# Design review: a two-helix minibinder against a DUF5082 family protein

The surface this binder covers is mostly helical, a long stretch of leucines, valines and aromatic rings edged by polar side chains and loops. It belongs to a DUF5082 family protein from Bacillaceae, and the 63-residue binder lays two helices along it.

Target sequence: MRPLSYYLSFLQSALAEKKEQLKRLKSCEAELDGLQNELNQNQKLAKDPELTSKTWKGTLSNQFEEVREALSFSYKHISHNQLNSVLTSIENKIEEIKAEIQSLESNIAAETARIEREKREEREERAE

Starting binder: MEIEELEEEEEEIFSLLEKAFEILEEGEEEQGDENGEQIWEAYDRFFVIYKSAEKLRKVIFLL

Predicted structure:
């Protein structure tokens, strides 16, 4: 096969780029999955200390309790709702990239076959 | 869009954490030695949350 087809070279470069994108996105997905598990394991740290309500009274204790409640809500919203949404978007993008890779591989196979057919036809004309 | 909303809510988490640390530091001064260990424990727990939020910010930045 001769590497003189600009179209074949373009397709091969695009395929390499998409494969690299897929690798990076899968790595990010794995890292976000791990972080989500870490956040879920640490959820109780946002809800507890149980020790402040009965021995710590007054304005500061009330302010702390308000901040803790707001923090616990936002932390849970990030760890469950926001991260699930982002992870779903990443999975959808991964499937899009996989489909693009399949299309590029098909186009590469078609262009390779076209070039091989043209080379065979040239050899047959010369042998005549 | 989804990344932008996550970034905004994560900034809120850092703001709440900063406020919580300030309140705990004032509480330690107010309570003296009797409740100091309990306030330090709360501080340590919120610091773990802070470190987790920092890790998330770094991963989001790479997206």

All structures and outcomes here are computed rather than measured, so real binding may differ. Each variant is made from the running best and compared with it, and every swap is in the binder.

## The rim and the central patch

With Gly27→Ile and Arg45→Met, the complex is predicted to form less readily. Ile27 adds packing against target Trp56, Leu60 and Phe64, while binder Gln31 loses its hold on Trp56. Met45 still lies against target Leu45 but gives up the arginine's salt bridge and backbone hydrogen bond to target Asp48. Either swap could be responsible.

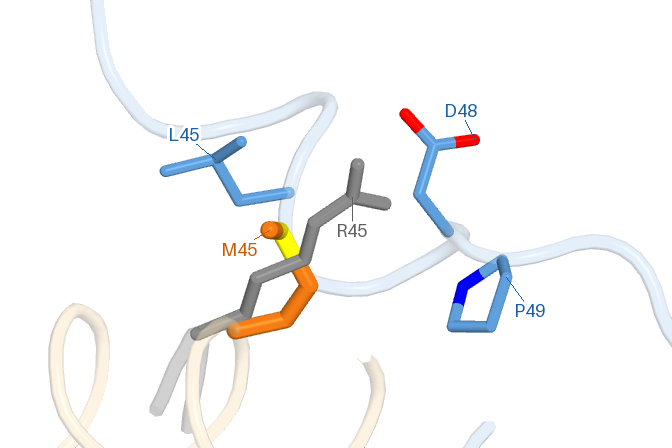
Arg45→Met beside target Leu45, Asp48 and Pro49, with the old side chain gray, the new one orange and target residues blue. In every panel, a dashed line is a polar contact in that particular model; some don't hold up in repeat predictions, and the text doesn't count them.

For Glu2→Ile with Gln38→Met, the takeaway is that predicted binding holds about steady. Position 2 trades hydrogen bonds to target Ser85 and Ser89 for packing on Ser85 and Val86, and Met38 settles against target Pro49, Leu51 and Thr55. The gains and losses may cancel, and the starting design remains the running best.

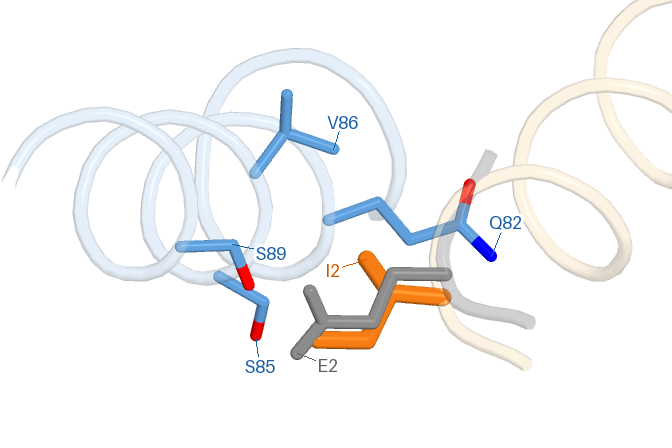
Glu2→Ile with target Gln82, Ser85, Val86 and Ser89.

The variant carrying Ala20→Glu and Phe46→Leu is expected to engage the target far less strongly than the running best. Phe46 rests on target Phe64, Arg68 and Leu71, whereas the smaller leucine only grazes Leu71. Glu20 forms a salt bridge with target Arg68, but it also puts a charge against Phe64, a likely cost in so oily a patch.

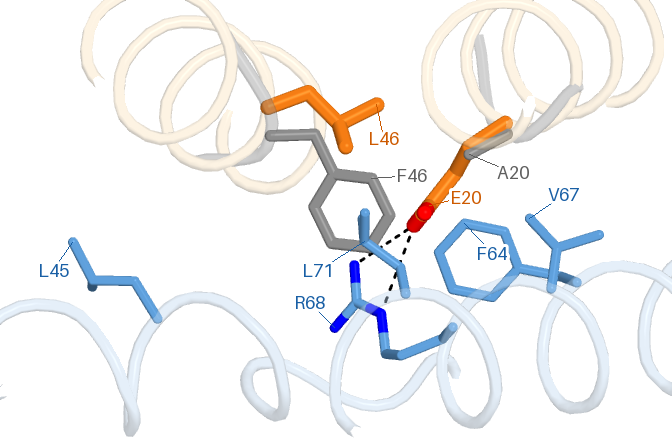
Phe46→Leu and Ala20→Glu with target Phe64, Val67, Arg68 and Leu71.

Ile13→Ser with Gly27→Phe makes a much worse predicted binder. The model cannot place this variant reliably, so its contacts are unknown. Serine is probably too small and polar to replace an isoleucine nestled among target Leu71, Ser74, Tyr75 and Ile78, and a ring at 27 may also crowd the interface.

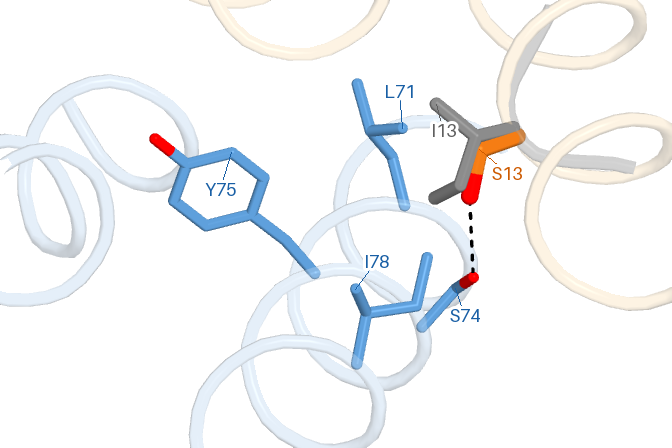
Ile13→Ser with target Leu71, Ser74, Tyr75 and Ile78.

Upon Phe46→Trp, the modelled complex forms less readily. Tryptophan keeps the phenylalanine's partners, adds target Ala46 and Val67, and hydrogen-bonds to the backbone of target Leu45. These contacts do not explain the decline, though the larger ring may be an awkward fit.

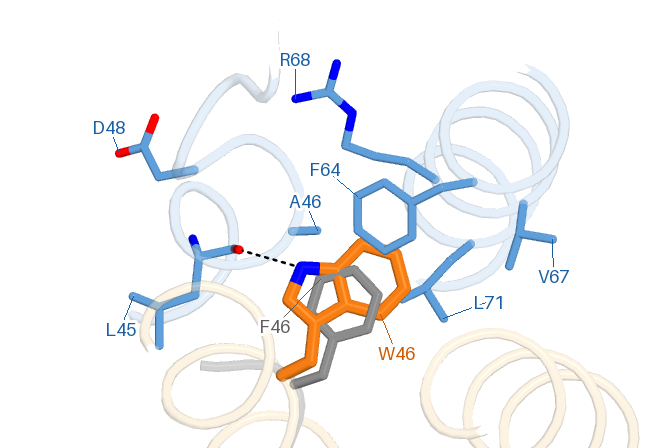
Phe46→Trp among target Leu45, Ala46, Phe64, Val67, Arg68 and Leu71.

With Leu6→Gln and Arg45→Glu, predicted binding deteriorates sharply. Gln6 keeps target Gln82 but loses the leucine's hydrophobic contact with target Ile78. Glu45 loses both bonds to target Asp48 and hardly reaches target Leu45. Reversing the charge near an aspartate is a plausible cost, although the two swaps cannot be separated.

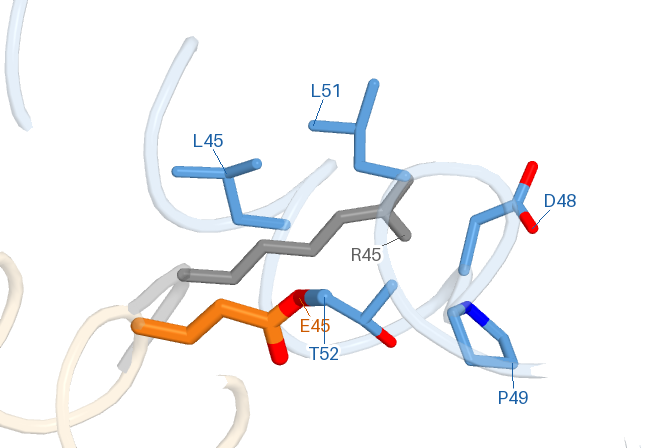
Arg45→Glu near target Leu45, Asp48 and Pro49.

The Leu63→Val variant is predicted to hold the target less strongly than the running best. At the binder's C-terminus, leucine spans target Cys28 and Ile90, while valine reaches only Cys28. Side-chain length seems to matter even at this last residue.

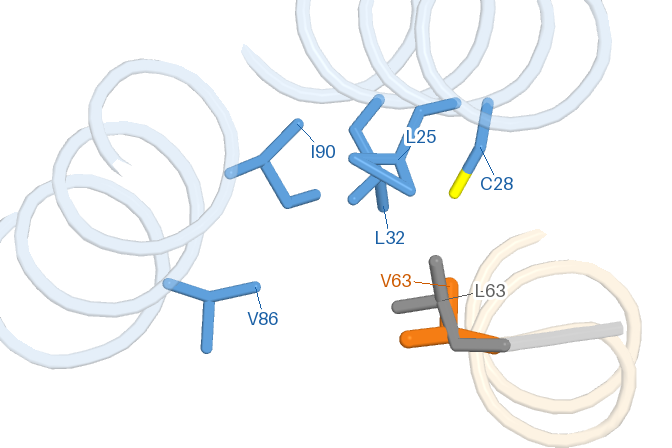
Leu63→Val with target Cys28, Val86 and Ile90.

## Around the target's aromatic residues

Ile49→Met gives a better predicted binder and becomes the running best. Methionine keeps the isoleucine's contacts with target Leu45, Ala46 and Tyr75, extends to Leu71, and gains a hydrogen bond from its backbone to Tyr75. A longer, flexible chain probably fills this hydrophobic recess more fully than a branched one. The variants that follow build on Met49.

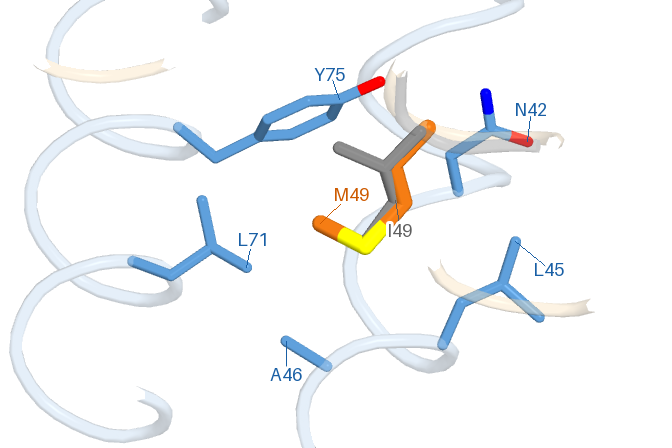
Ile49→Met with target Leu45, Ala46, Leu71 and Tyr75.

After Gly27→Arg, the complex is expected to form less readily. Glycine has little contact with target Trp56 and Leu60, and arginine does pack on Trp56. However, binder Leu17 loses target Leu71 and binder Glu41 loses target Pro49, suggesting that the bulk shifts the binder on the surface.

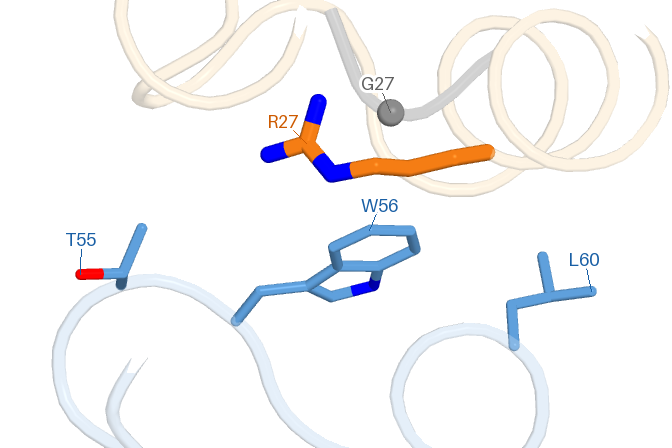
Gly27→Arg beside target Thr55, Trp56 and Leu60.

The verdict on Leu24→Phe with Glu41→Gln is a large drop in predicted binding. Leucine sits against target Trp56 and Phe64, but the phenylalanine leaves Trp56 and only brushes Phe64. Gln41 packs on target Pro49 just as the glutamate does. A poorly fitting ring at 24 is therefore the likelier cause, though it is not tested alone.

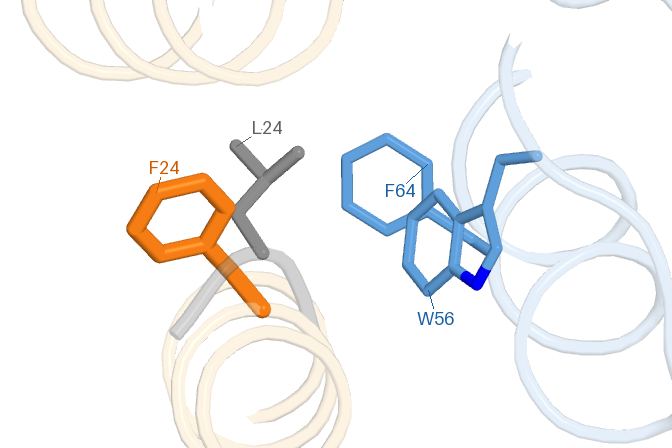
Leu24→Phe with target Trp56 and Phe64.

With Ala20→His and Met49→Pro, the binder is modelled to engage far less strongly, and no dependable bound arrangement emerges. Proline removes the side chain that reaches target Leu71 and Tyr75 and, lacking a backbone NH, may distort helix 2. Histidine also brings a polar ring to the position facing target Phe64 and Val67.

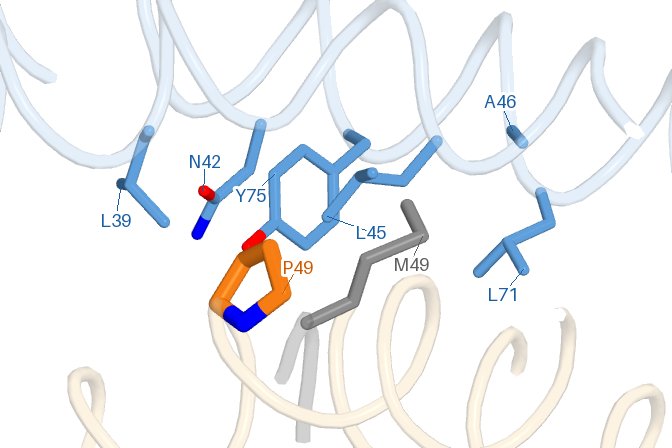
Met49→Pro, laid onto the earlier design's pose, with target Leu45, Ala46, Leu71 and Tyr75.

The variant with Glu5→Ala and Ala20→Arg is a far worse predicted binder than the running best. Position 5 loses its backbone hydrogen bond to target Gln82. Arg20 reaches the backbone of target Asp48 and packs on target Phe64, while binder Phe46 loses its own contact with that ring. The long, charged side chain may be disturbing the core packing.

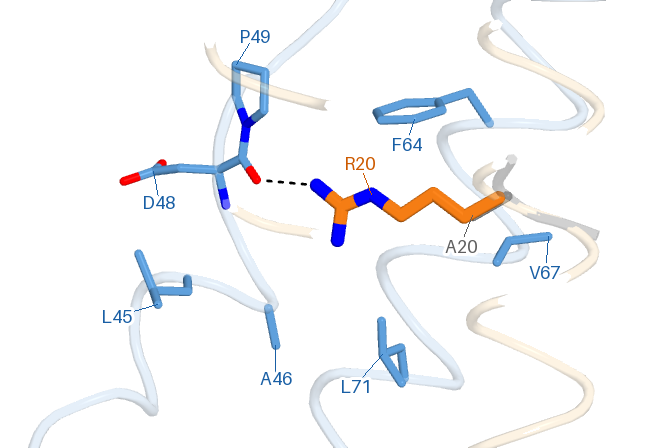
Ala20→Arg with target Asp48, Phe64, Val67 and Leu71.

## Helix 2's polar contacts and the Val67–Leu71 ridge

Upon Arg45→Thr and Ser52→Asp, the computed complex forms much less readily. Thr45 stays on target Leu45 and hydrogen-bonds to the backbone of target Asp48. Ser52 hydrogen-bonds to target Glu38 and Asn42, whereas aspartate keeps Asn42 and adds target Leu39 and Tyr75 but sets its negative charge close to Glu38. That repulsion may outweigh the new contacts.

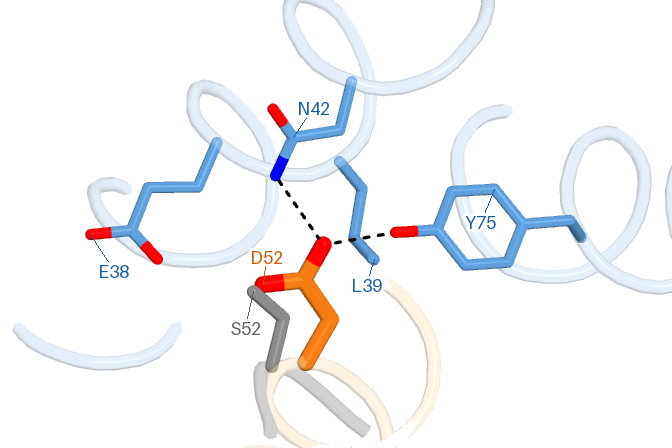
Ser52→Asp with target Glu38, Leu39, Asn42 and Tyr75.

For Glu30→Met with Arg45→Phe, predicted binding falls steeply. Position 30 makes only glancing contact with target Leu60 before and after. Phe45 keeps target Leu45 but loses Asp48, which a hydrophobic ring is ill suited to partner. Farther off, binder Ile13 loses target Leu71, so the effect may extend beyond either site.

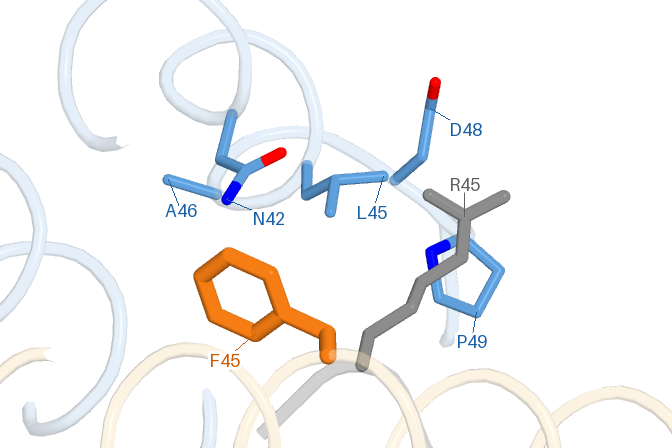
Arg45→Phe beside target Leu45, Asp48 and Pro49.

The Asn35→Lys variant is expected to engage less strongly than the running best. Both side chains pack on target Thr55, and lysine adds a hydrogen bond to its backbone. Distant contacts from binder Glu5 and Glu9 to target Gln82 disappear, but nothing local accounts for the result.

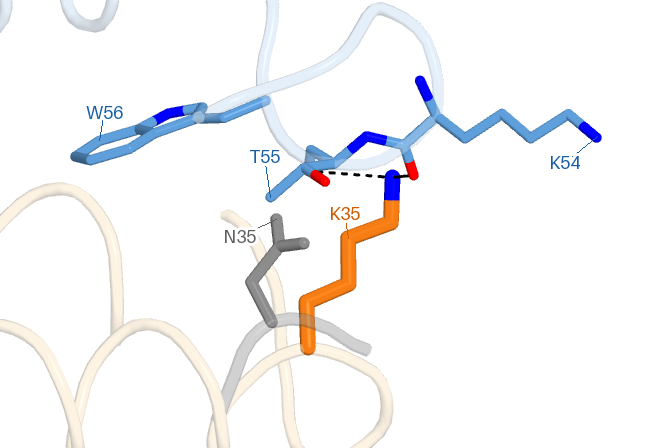
Asn35→Lys with target Lys54, Thr55 and Trp56.

Leu17→Glu with Lys19→Ala yields a much poorer predicted binder. Leu17 packs on target Leu71, while the glutamate finds no lasting partner. Alanine is too short to reproduce the lysine's packing on target Val67. Together the swaps strip cover from a hydrophobic ridge, which probably explains the loss.

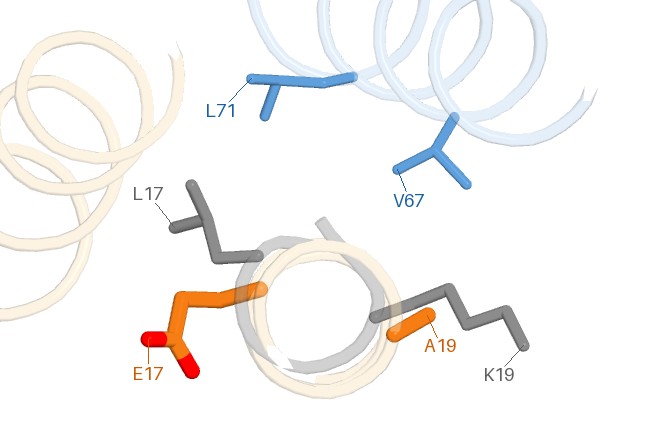
Lys19→Ala and Leu17→Glu with target Val67 and Leu71.

## Along helix 1

With Glu2→Pro and Ala20→Leu, the complex is predicted to form more readily, and both swaps enter the running best. Pro2 gives up hydrogen bonds to target Ser85 and Ser89 and packs on Ser85 and Val86. Where alanine scarcely reaches the target, Leu20 contacts Phe64, Val67, Arg68 and Leu71. Filling that gap without adding a charge or polar group is an attractive explanation, but neither swap is isolated.

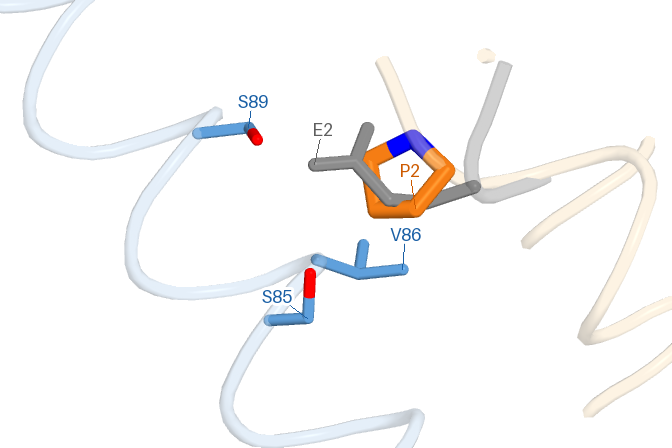
Glu2→Pro with target Ser85, Val86 and Ser89.

The takeaway for Glu9→Thr with Gly27→Arg is that modelled binding deteriorates. Glu9 packs along target Ser74, His77 and Ile78 and hydrogen-bonds to His77 and Gln82. The shorter threonine keeps only Ser74 and Gln82, and Arg27 again lies on target Trp56. Since Gly27→Arg is unfavorable on its own earlier, threonine's share is uncertain.

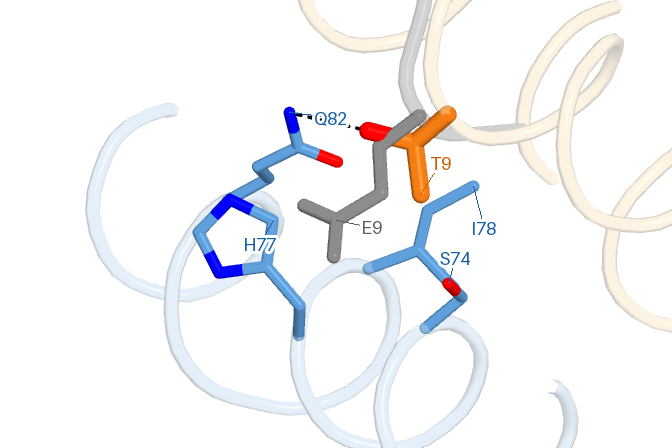
Glu9→Thr with target Ser74, His77, Ile78 and Gln82.

The variant with Glu9→Ala and Glu10→Arg is predicted to engage less strongly than the running best. Ala9 retains only target Ile78 and loses both hydrogen bonds, while position 10 remains at the fringe of Ile78. The missing bonds to target His77 and Gln82 are the most visible cost, though the charge reversal could contribute.

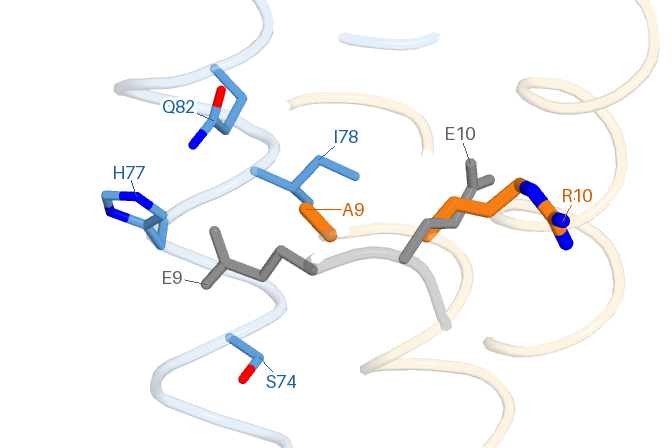
Glu9→Ala and Glu10→Arg near target Ser74, His77, Ile78 and Gln82.

## The whole interface

The best design overall carries Glu2→Pro, Ala20→Leu and Ile49→Met. It is predicted to bind far better than the starting design, and its interface is modelled with confidence.

Final binder: MPIEELEEEEEEIFSLLEKLFEILEEGEEEQGDENGEQIWEAYDRFFVMYKSAEKLRKVIFLL

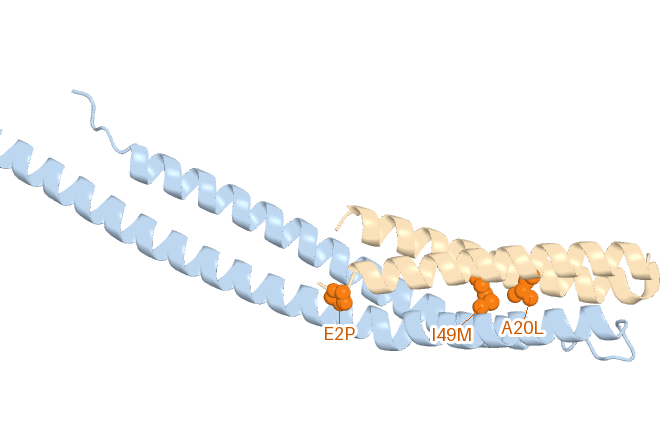
The final complex, with the target pale blue, the binder pale orange and side chains that differ from the start as orange spheres.

The predictions favor close-fitting hydrophobic cover over target Phe64, Val67, Leu71 and Tyr75. On the binder, that means isoleucine at 13, leucines at 16, 17 and 20, phenylalanine at 46 and methionine at 49. Binder Ile23 and Leu24 carry the cover to target Trp56, and Leu63 has the length to reach both target Cys28 and Ile90. The evidence is cleanest at 46, 49 and 63, where single swaps are tested.

Around that core, the predictions favor matched polar partners: binder Glu9 for target His77 and Gln82, binder Arg45 beside target Asp48, and a neutral Ser52 for target Glu38 and Asn42. These preferences rest on paired swaps and are less certain. Position 2 appears to tolerate a nonpolar residue.

The modelled outcomes argue against polar or charged residues at binder positions 13, 17 and 20, an acid at 52, proline at 49, lysine at 35, and larger side chains at 24 and 46. Position 27 is best left as glycine, since every variant that enlarges it fares worse. Extra contacts alone are a poor guide on this surface, where the predictions favor side chains that fill a gap without displacing their neighbors.